Designing a minibinder for a DUF309 domain-containing protein

The site on this DUF309 domain-containing protein from Bacillales poses a problem of mixed chemistry. Aromatic rings and methionines lie among histidines, glutamines and charged side chains, so a binder must cover greasy surface without stranding polar groups away from water. Every structure and binding effect described here is predicted by computation, not measured.

Target sequence: MHSVPLPDQYLQFIEKFNAGEYYECHDLLEEIWMEDKSDKFLQGLLQLSVGLYHREYGNIKGARWMFGNARKYLSRYQPVHWGIDVSEVIAYIATCEAALPESDTISYAEAKNEAFPLYRLQIIHR

Starting binder, 65 residues: MTLKEIKDRAVNVIGLNIDSSVDSRLEKIQEAGEADDFLLFAAGNLRKIGDLAEIIELYERLSAR

Folding the sequences together gives this model.
């Protein structure tokens, strides 16, 4: 069985995502995505990362917008793409959307102290 | 997406400031069909850059490579 070679920045993104470092996820994915903005898989992952980091500093309206777009763009890459379970990622995004408060913003302290859904990305070697 | 909609999204959803006229530069992005790409770029870089004109300049510089 052949391993699919994946870019180093993508593998670093997975590591940062699993560490909850979503701003860094955006930095890593943006480097790849800006070279080919037509890549809607990378765009969807970038939007997920940006949504999570906007929620972390209290911008719920922005997070909601990003999560909706992320689900839209990732839907085409189900069930598996670039080694991850995209169907599971889409379900995670839906869980995140349901967990967002109704308000457009919350304080940074509230965002930091409130539990929010987590997901662990794993590379699928099949 | 109209120019007004791009500016409303940037300010009211993403949270950027507008300190100078950006219309002609946003119009170029709009006419290129890149409004969604730009708004994602802007949302990602908000923490570094809070001003819409500066984000547009960075986007244009990186897109020209």
């Amino acid at each position: 069985m052949h391993s699919v070679p994946l870019p180093d920045q993508y593998l670093q993104f997975i590591e940062k995502f699993n560490a909850g470092e979503y701003y860094e996820c955006h930095d890593l994915l943006e480097e790849i995505w800006m070279e080919d903005k037509s890549d809607k898989f990378l765009q969807g992952l970038l939007q997920l990362s940006v949504g999570l980091y906007h929620r972390e500093y209290g911008n719920i309206k922005g997070a909601r917008w990003m999560f909706g777009n992320a689900r839209k763009y990732l839907s085409r890459y189900q069930p598996v793409h670039w080694g991850i379970d995209v169907s599971e990622v889409i379900a995670y995004i839906a869980t995140c959307e349901a967990a967002l408060p109704e308000s457009d913003t919350i304080s940074y302290a509230e965002a930091k102290n409130e539990a929010f859904p987590l997901y662990r990305l794993q590379i699928i070697h099949r | 997406m109209t120019l007004k909609e791009i500016k409303d999204r940037a300010v009211n959803v993403i949270g950027l400031n507008i300190d100078s006229s950006v219309d002609s530069r946003l119009e170029k992005i709009q006419e290129a069909g890149e409004a969604d790409d730009f708004l994602l770029f802007a949302a990602g870089n908000l923490r570094k850059i809070g001003d819409l004109a500066e984000i547009i300049e960075l986007y244009e510089r990186l897109s020209a490579r």

The binder meets this largely helical site through helices 1, 3 and 4. Each mutant is made from the best design so far, called the working design, and all mutations are in the binder.

1. Do N12D and L16F disrupt the binder's association with the target? Result: Yes, predicted association is severely disrupted. Binder N12, in helix 1, only grazes target K61, and loop residue L16 makes no steady contact. The mutant has no reliable placement, which these sparse contacts do not explain. The starting binder remains the working design.

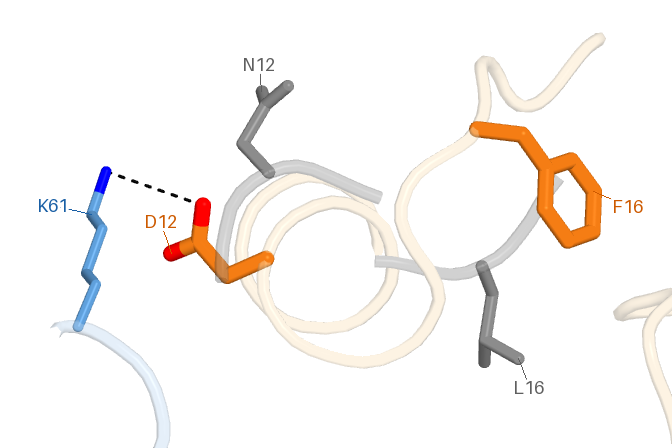
N12D and L16F with target K61, showing old side chains in gray, new ones in orange and target residues in blue. Each close-up shows one of several predicted models, with close polar atoms joined by dashes; the description keeps to bonds found in a majority of the models.

2. Is the V13E/F41N mutant a stronger or weaker binder than the working design? Result: Much weaker, by prediction. In helix 1, V13 rests against target K61 and W65; in helix 3, F41 covers target E30 and M34. The new binding geometry is uncertain. Placing a carboxylate beside tryptophan, losing the phenyl ring, or both may be responsible.

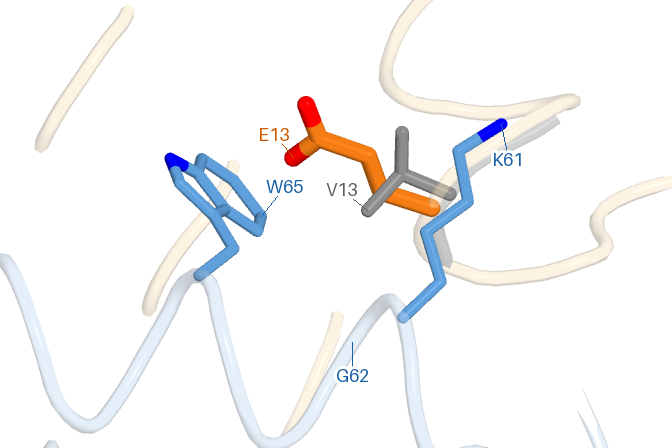
V13E overlaid on the earlier pose, with target K61, G62 and W65.

3. Would swapping the working design for the G44I/R47G mutant improve our hit? Result: No, a large predicted setback. In helix 3, the G44 backbone hydrogen-bonds to target H26 and Y53, while R47 leans on target Y23. No dependable complex emerges. Isoleucine may crowd the close approach that glycine permits, and a new glycine may loosen the helix.

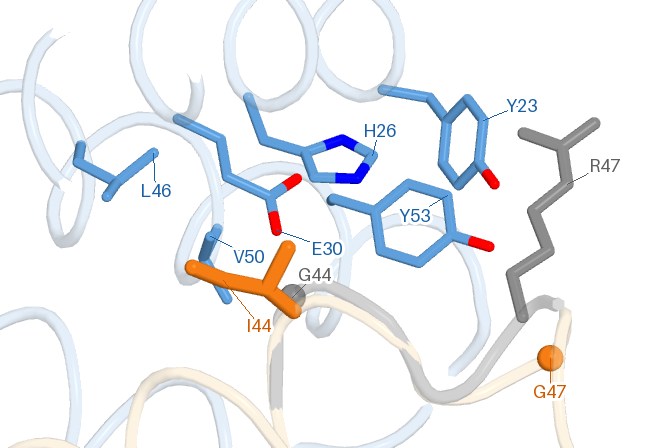
G44I and R47G with target Y23, H26 and Y53.

4. Is the effect of F41W and Y59D on affinity enhancing, neutral or detrimental? Result: Strongly detrimental in the model. Binder F41 and Y59, the latter in helix 4, both contact target M34, and methionine generally pairs well with aromatic rings. The new contacts are unresolved, but tryptophan may be too bulky and aspartate a poor partner for methionine.

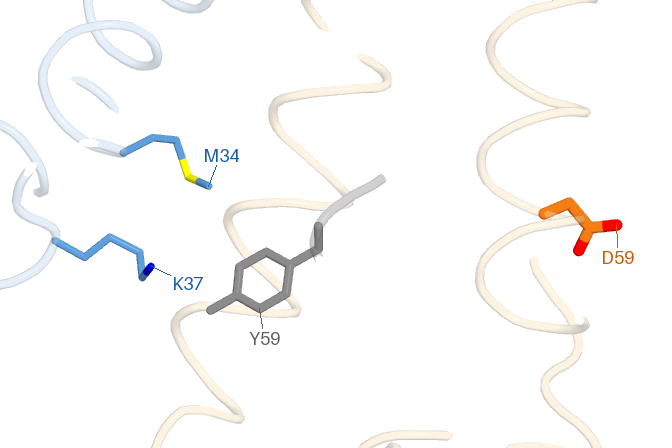
Y59D overlaid on the earlier pose, with target M34 and K37.

5. Do E34R and L40V disrupt association? Result: Yes, severe disruption is predicted. In helix 3, E34 merely brushes target K37, whereas L40 nestles among target W33, Q43, L46, Q47 and M66. The mutant cannot be placed reliably. The shorter valine may underfill this pocket, and arginine could repel the lysine.

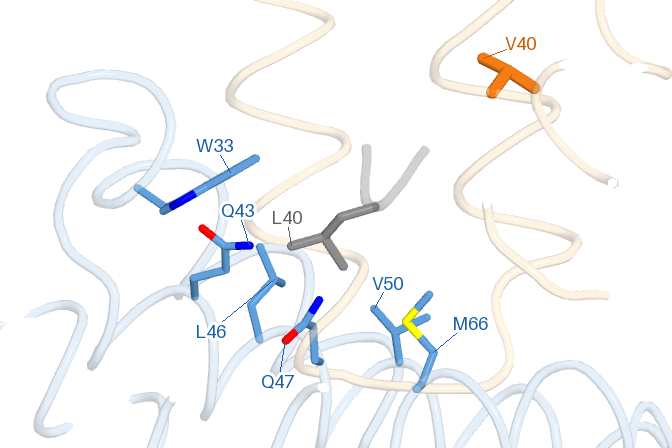
L40V overlaid on the earlier pose, with target W33, Q43, L46, Q47, V50 and M66.

6. Is the I14Q/L46W mutant stronger or weaker than the working design? Result: Weaker, as computed. In helix 1, I14 lies against target W65 and makes a backbone hydrogen bond to target N59. Binder L46, in helix 3, skims target Y53 and H54. The mutant's position is uncertain; glutamine may cover the indole less well, or the added tryptophan may not fit.

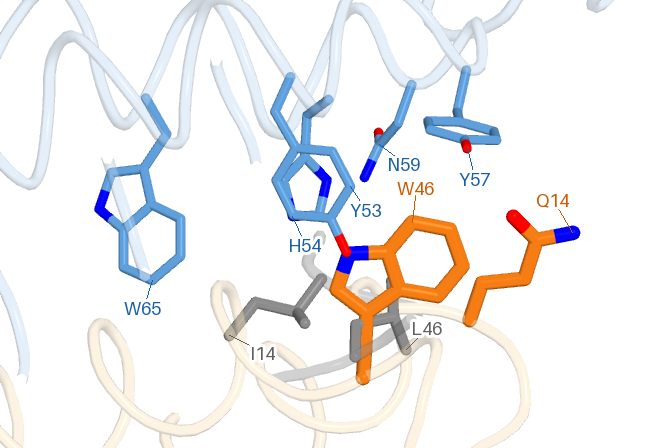
I14Q and L46W with target Y53, H54, N59 and W65.

7. Would adopting V13D and E34L improve our hit? Result: No, a major setback is expected. Aspartate replaces the valine beside target K61 and W65, and leucine removes an acid near target K37. No trustworthy arrangement is found. Together with V13E, this suggests that negative charge suits position 13 poorly, although neither acid is tested alone.

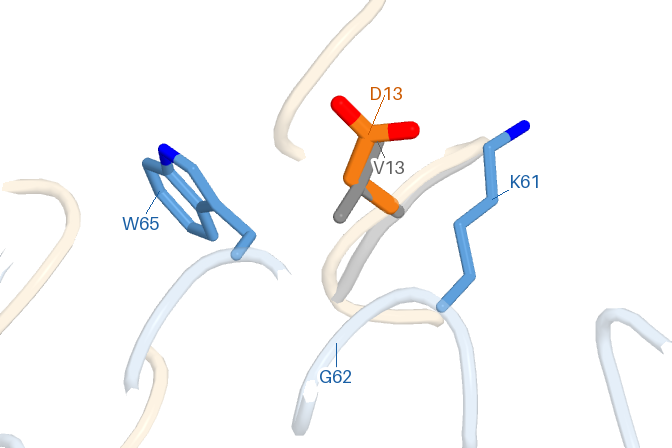
V13D overlaid on the earlier pose, with target K61, G62 and W65.

8. Are I14K and A43D enhancing, neutral or detrimental to affinity? Result: Highly detrimental, by prediction. Binder I14 contacts target W65, and A43 in helix 3 sits close enough for backbone hydrogen bonds to target Y53 and H54. The mutant's contacts are unknown, but burying charges at these nonpolar positions would probably carry a cost in lost hydration.

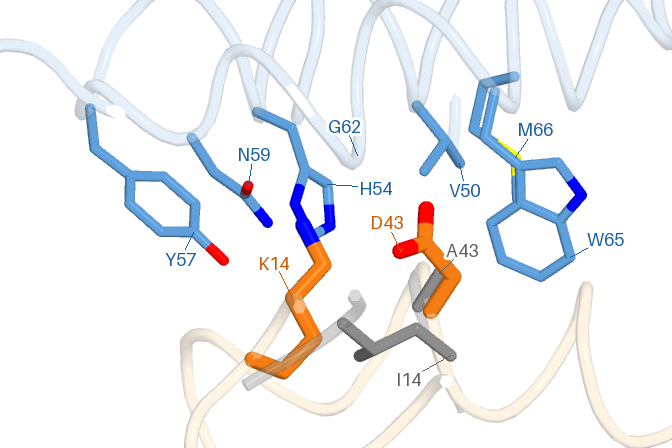
I14K and A43D overlaid on the earlier pose, with target V50, H54, N59 and W65.

9. Do D37W and F41N disrupt association? Result: Yes, modelled association is badly disrupted. In helix 3, D37 sits against target W33 and K37, near where F41 meets target E30 and M34. No clear binding mode remains. F41N again appears in a losing pair, hinting that the ring matters, though bulk at position 37 could also interfere.

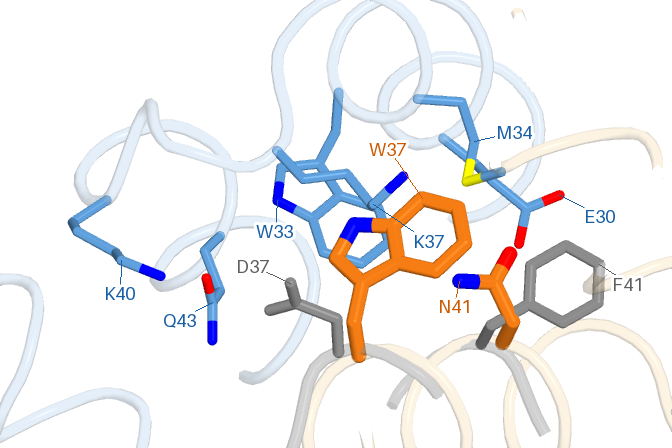
D37W and F41N overlaid on the earlier pose, with target E30, W33, M34 and K37.

10. Is the I14L/L40P mutant a stronger or weaker binder? Result: Far weaker in the prediction. Leucine preserves the greasy character facing target W65. Proline, however, removes the side chain reaching toward target W33 and M66, and tends to bend helices. That makes it the likelier cause, although the mutations are not separated and the resulting geometry is unreliable.

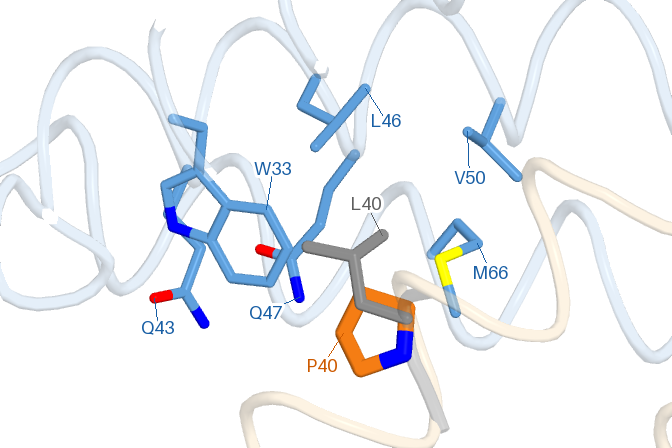
L40P overlaid on the earlier pose, with target W33, L46, V50 and M66.

11. Would switching to the G44F/N45I mutant improve our hit? Result: No, a large computed setback. Binder G44 lies close to target H26 and Y53, and its neighbor N45 hydrogen-bonds to target E30. The model gives no convincing complex. Phenylalanine may hold the helix away from the target, and the isoleucine side chain cannot donate a hydrogen bond.

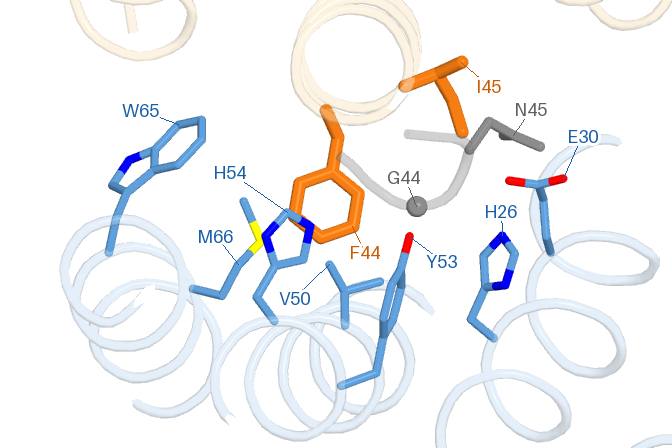
G44F and N45I overlaid on the earlier pose, with target H26, E30 and Y53.

12. Are A10L and V13N enhancing, neutral or detrimental to affinity? Result: Strongly enhancing, by prediction. Position 10, in helix 1, has no steady target contact before or after. N13 keeps valine's backbone hydrogen bond to target N59 and its contact with W65, though not with K61 in this model, and binder R47 leaves target Y23. These contacts do not explain the gain. Leucine might stabilize the binder's fold, or a neutral amide might suit this partly polar patch. This mutant becomes the working design.

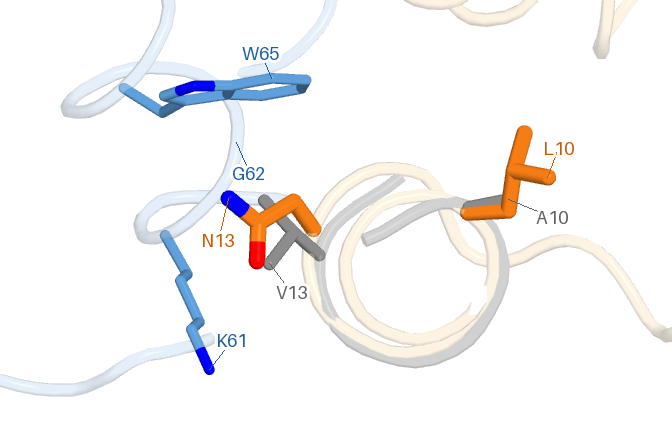
A10L and V13N with target K61, G62 and W65.

13. Do L46H and A53P disrupt association? Result: No, predicted association is promoted. Where binder L46 only skims target Y53 and H54, H46 settles against H54, perhaps because a compact polar ring suits that histidine. Binder position 53, in helix 4, makes no steady contact as either residue, and G44 loses its backbone hydrogen bond to target Y53. Neither mutation can be credited alone, and both join the working design.

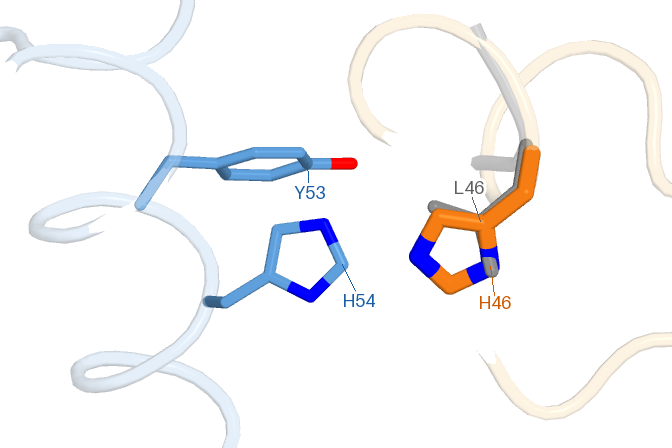
L46H with target Y53 and H54.

14. Is the I14L/A43Q mutant stronger or weaker than the working design? Result: Much weaker, as modelled. Binder I14 rests on target W65, and the A43 backbone hydrogen-bonds to target H54. The mutant's placement is unresolved. Glutamine is uncharged, so size is a plausible problem shared with A43D, although I14L could also contribute.

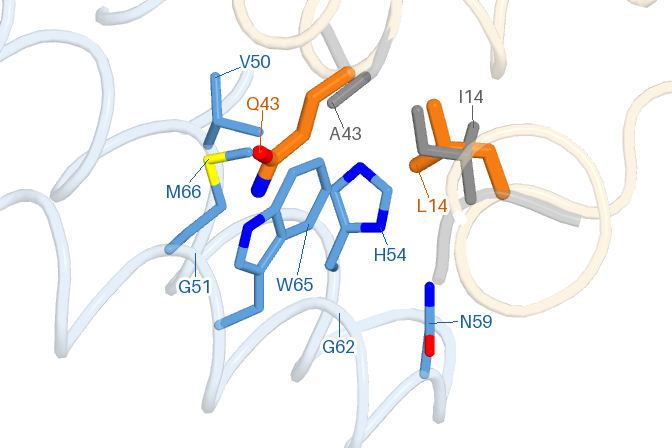
I14L and A43Q overlaid on the earlier pose, with target V50, G51, H54 and W65.

15. Would taking up E34A and K48E improve our hit? Result: No, a steep predicted setback. These helix 3 residues only brush the target, E34 at K37 and K48 at Y23, which hardly explains why a reliable complex disappears. In the starting model, however, K48 forms a salt bridge with target D27, so glutamate may be repelled there.

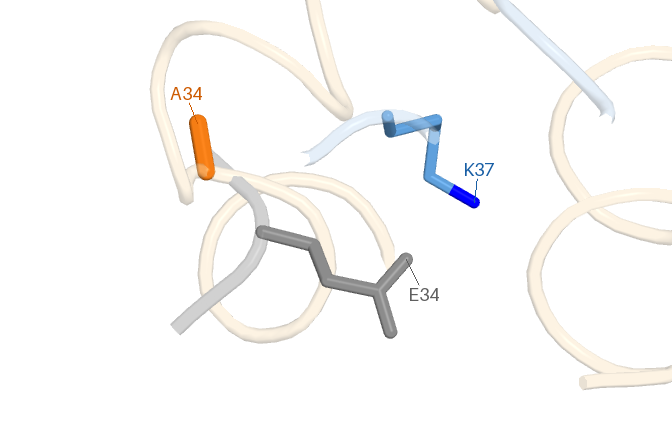
E34A overlaid on the earlier pose, with target K37.

16. Are R9Q and I14V enhancing, neutral or detrimental to affinity? Result: Detrimental in the prediction. Both helix 1 positions still contact target W65, and Q9 adds a hydrogen bond to it, while binder Y59 loses contact with target K37. The smaller side chains may cover the indole less fully, a cost the new bond may not repay. The working design is unchanged.

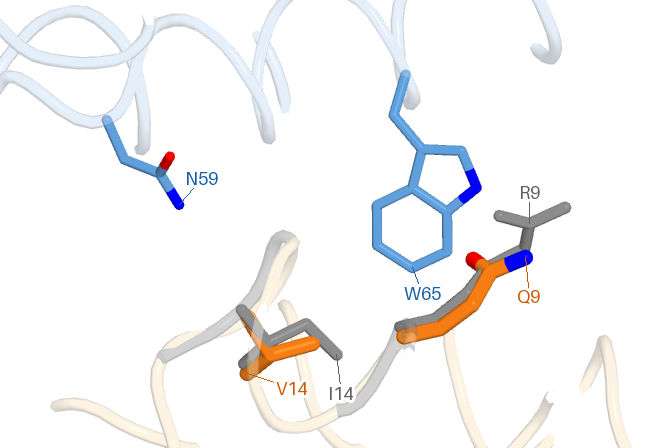
R9Q and I14V with target N59 and W65.

The best design carries A10L, V13N, L46H and A53P. It is predicted to bind far better than the starting binder, with a confidently modelled interface.

Final sequence: MTLKEIKDRLVNNIGLNIDSSVDSRLEKIQEAGEADDFLLFAAGNHRKIGDLPEIIELYERLSAR

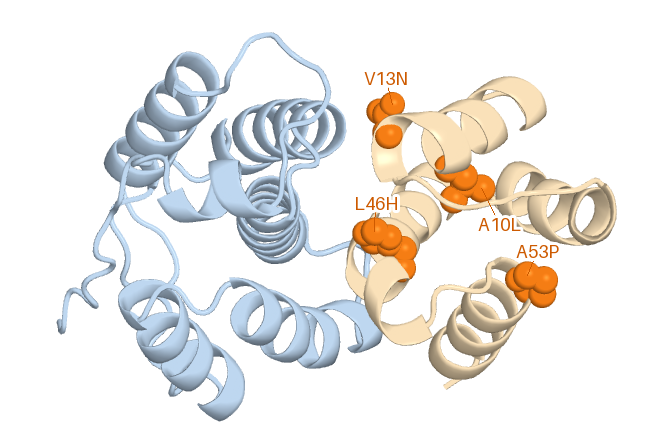
The final complex, with the target in pale blue, the binder in pale orange and side chains that differ from the start as orange spheres.

What does this target want from a binder? Because every mutant carries paired mutations, preferences at single positions are inferences. The predictions favor a closely seated helix 3, with leucine at 40 in the pocket around target W33 and M66, and phenylalanine at 41 joining binder Y59 over target M34. Small residues, A43 and G44, let the backbone reach target H54 and H26. Around them, binder N45 offers a hydrogen bond to target E30, H46 lays a compact ring against target H54, and D37 meets target W33 and K37.

On helix 1, the predictions favor surrounding target W65 with the long R9, neutral N13 and nonpolar I14, helped by L39 from helix 3. Binder L10 and P53 accompany the gains without steady target contacts. The changes to avoid, as modelled, are bulk at 43 or 44, valine or proline at 40, loss of the rings at 41 or 59, and acids at 13 or 48.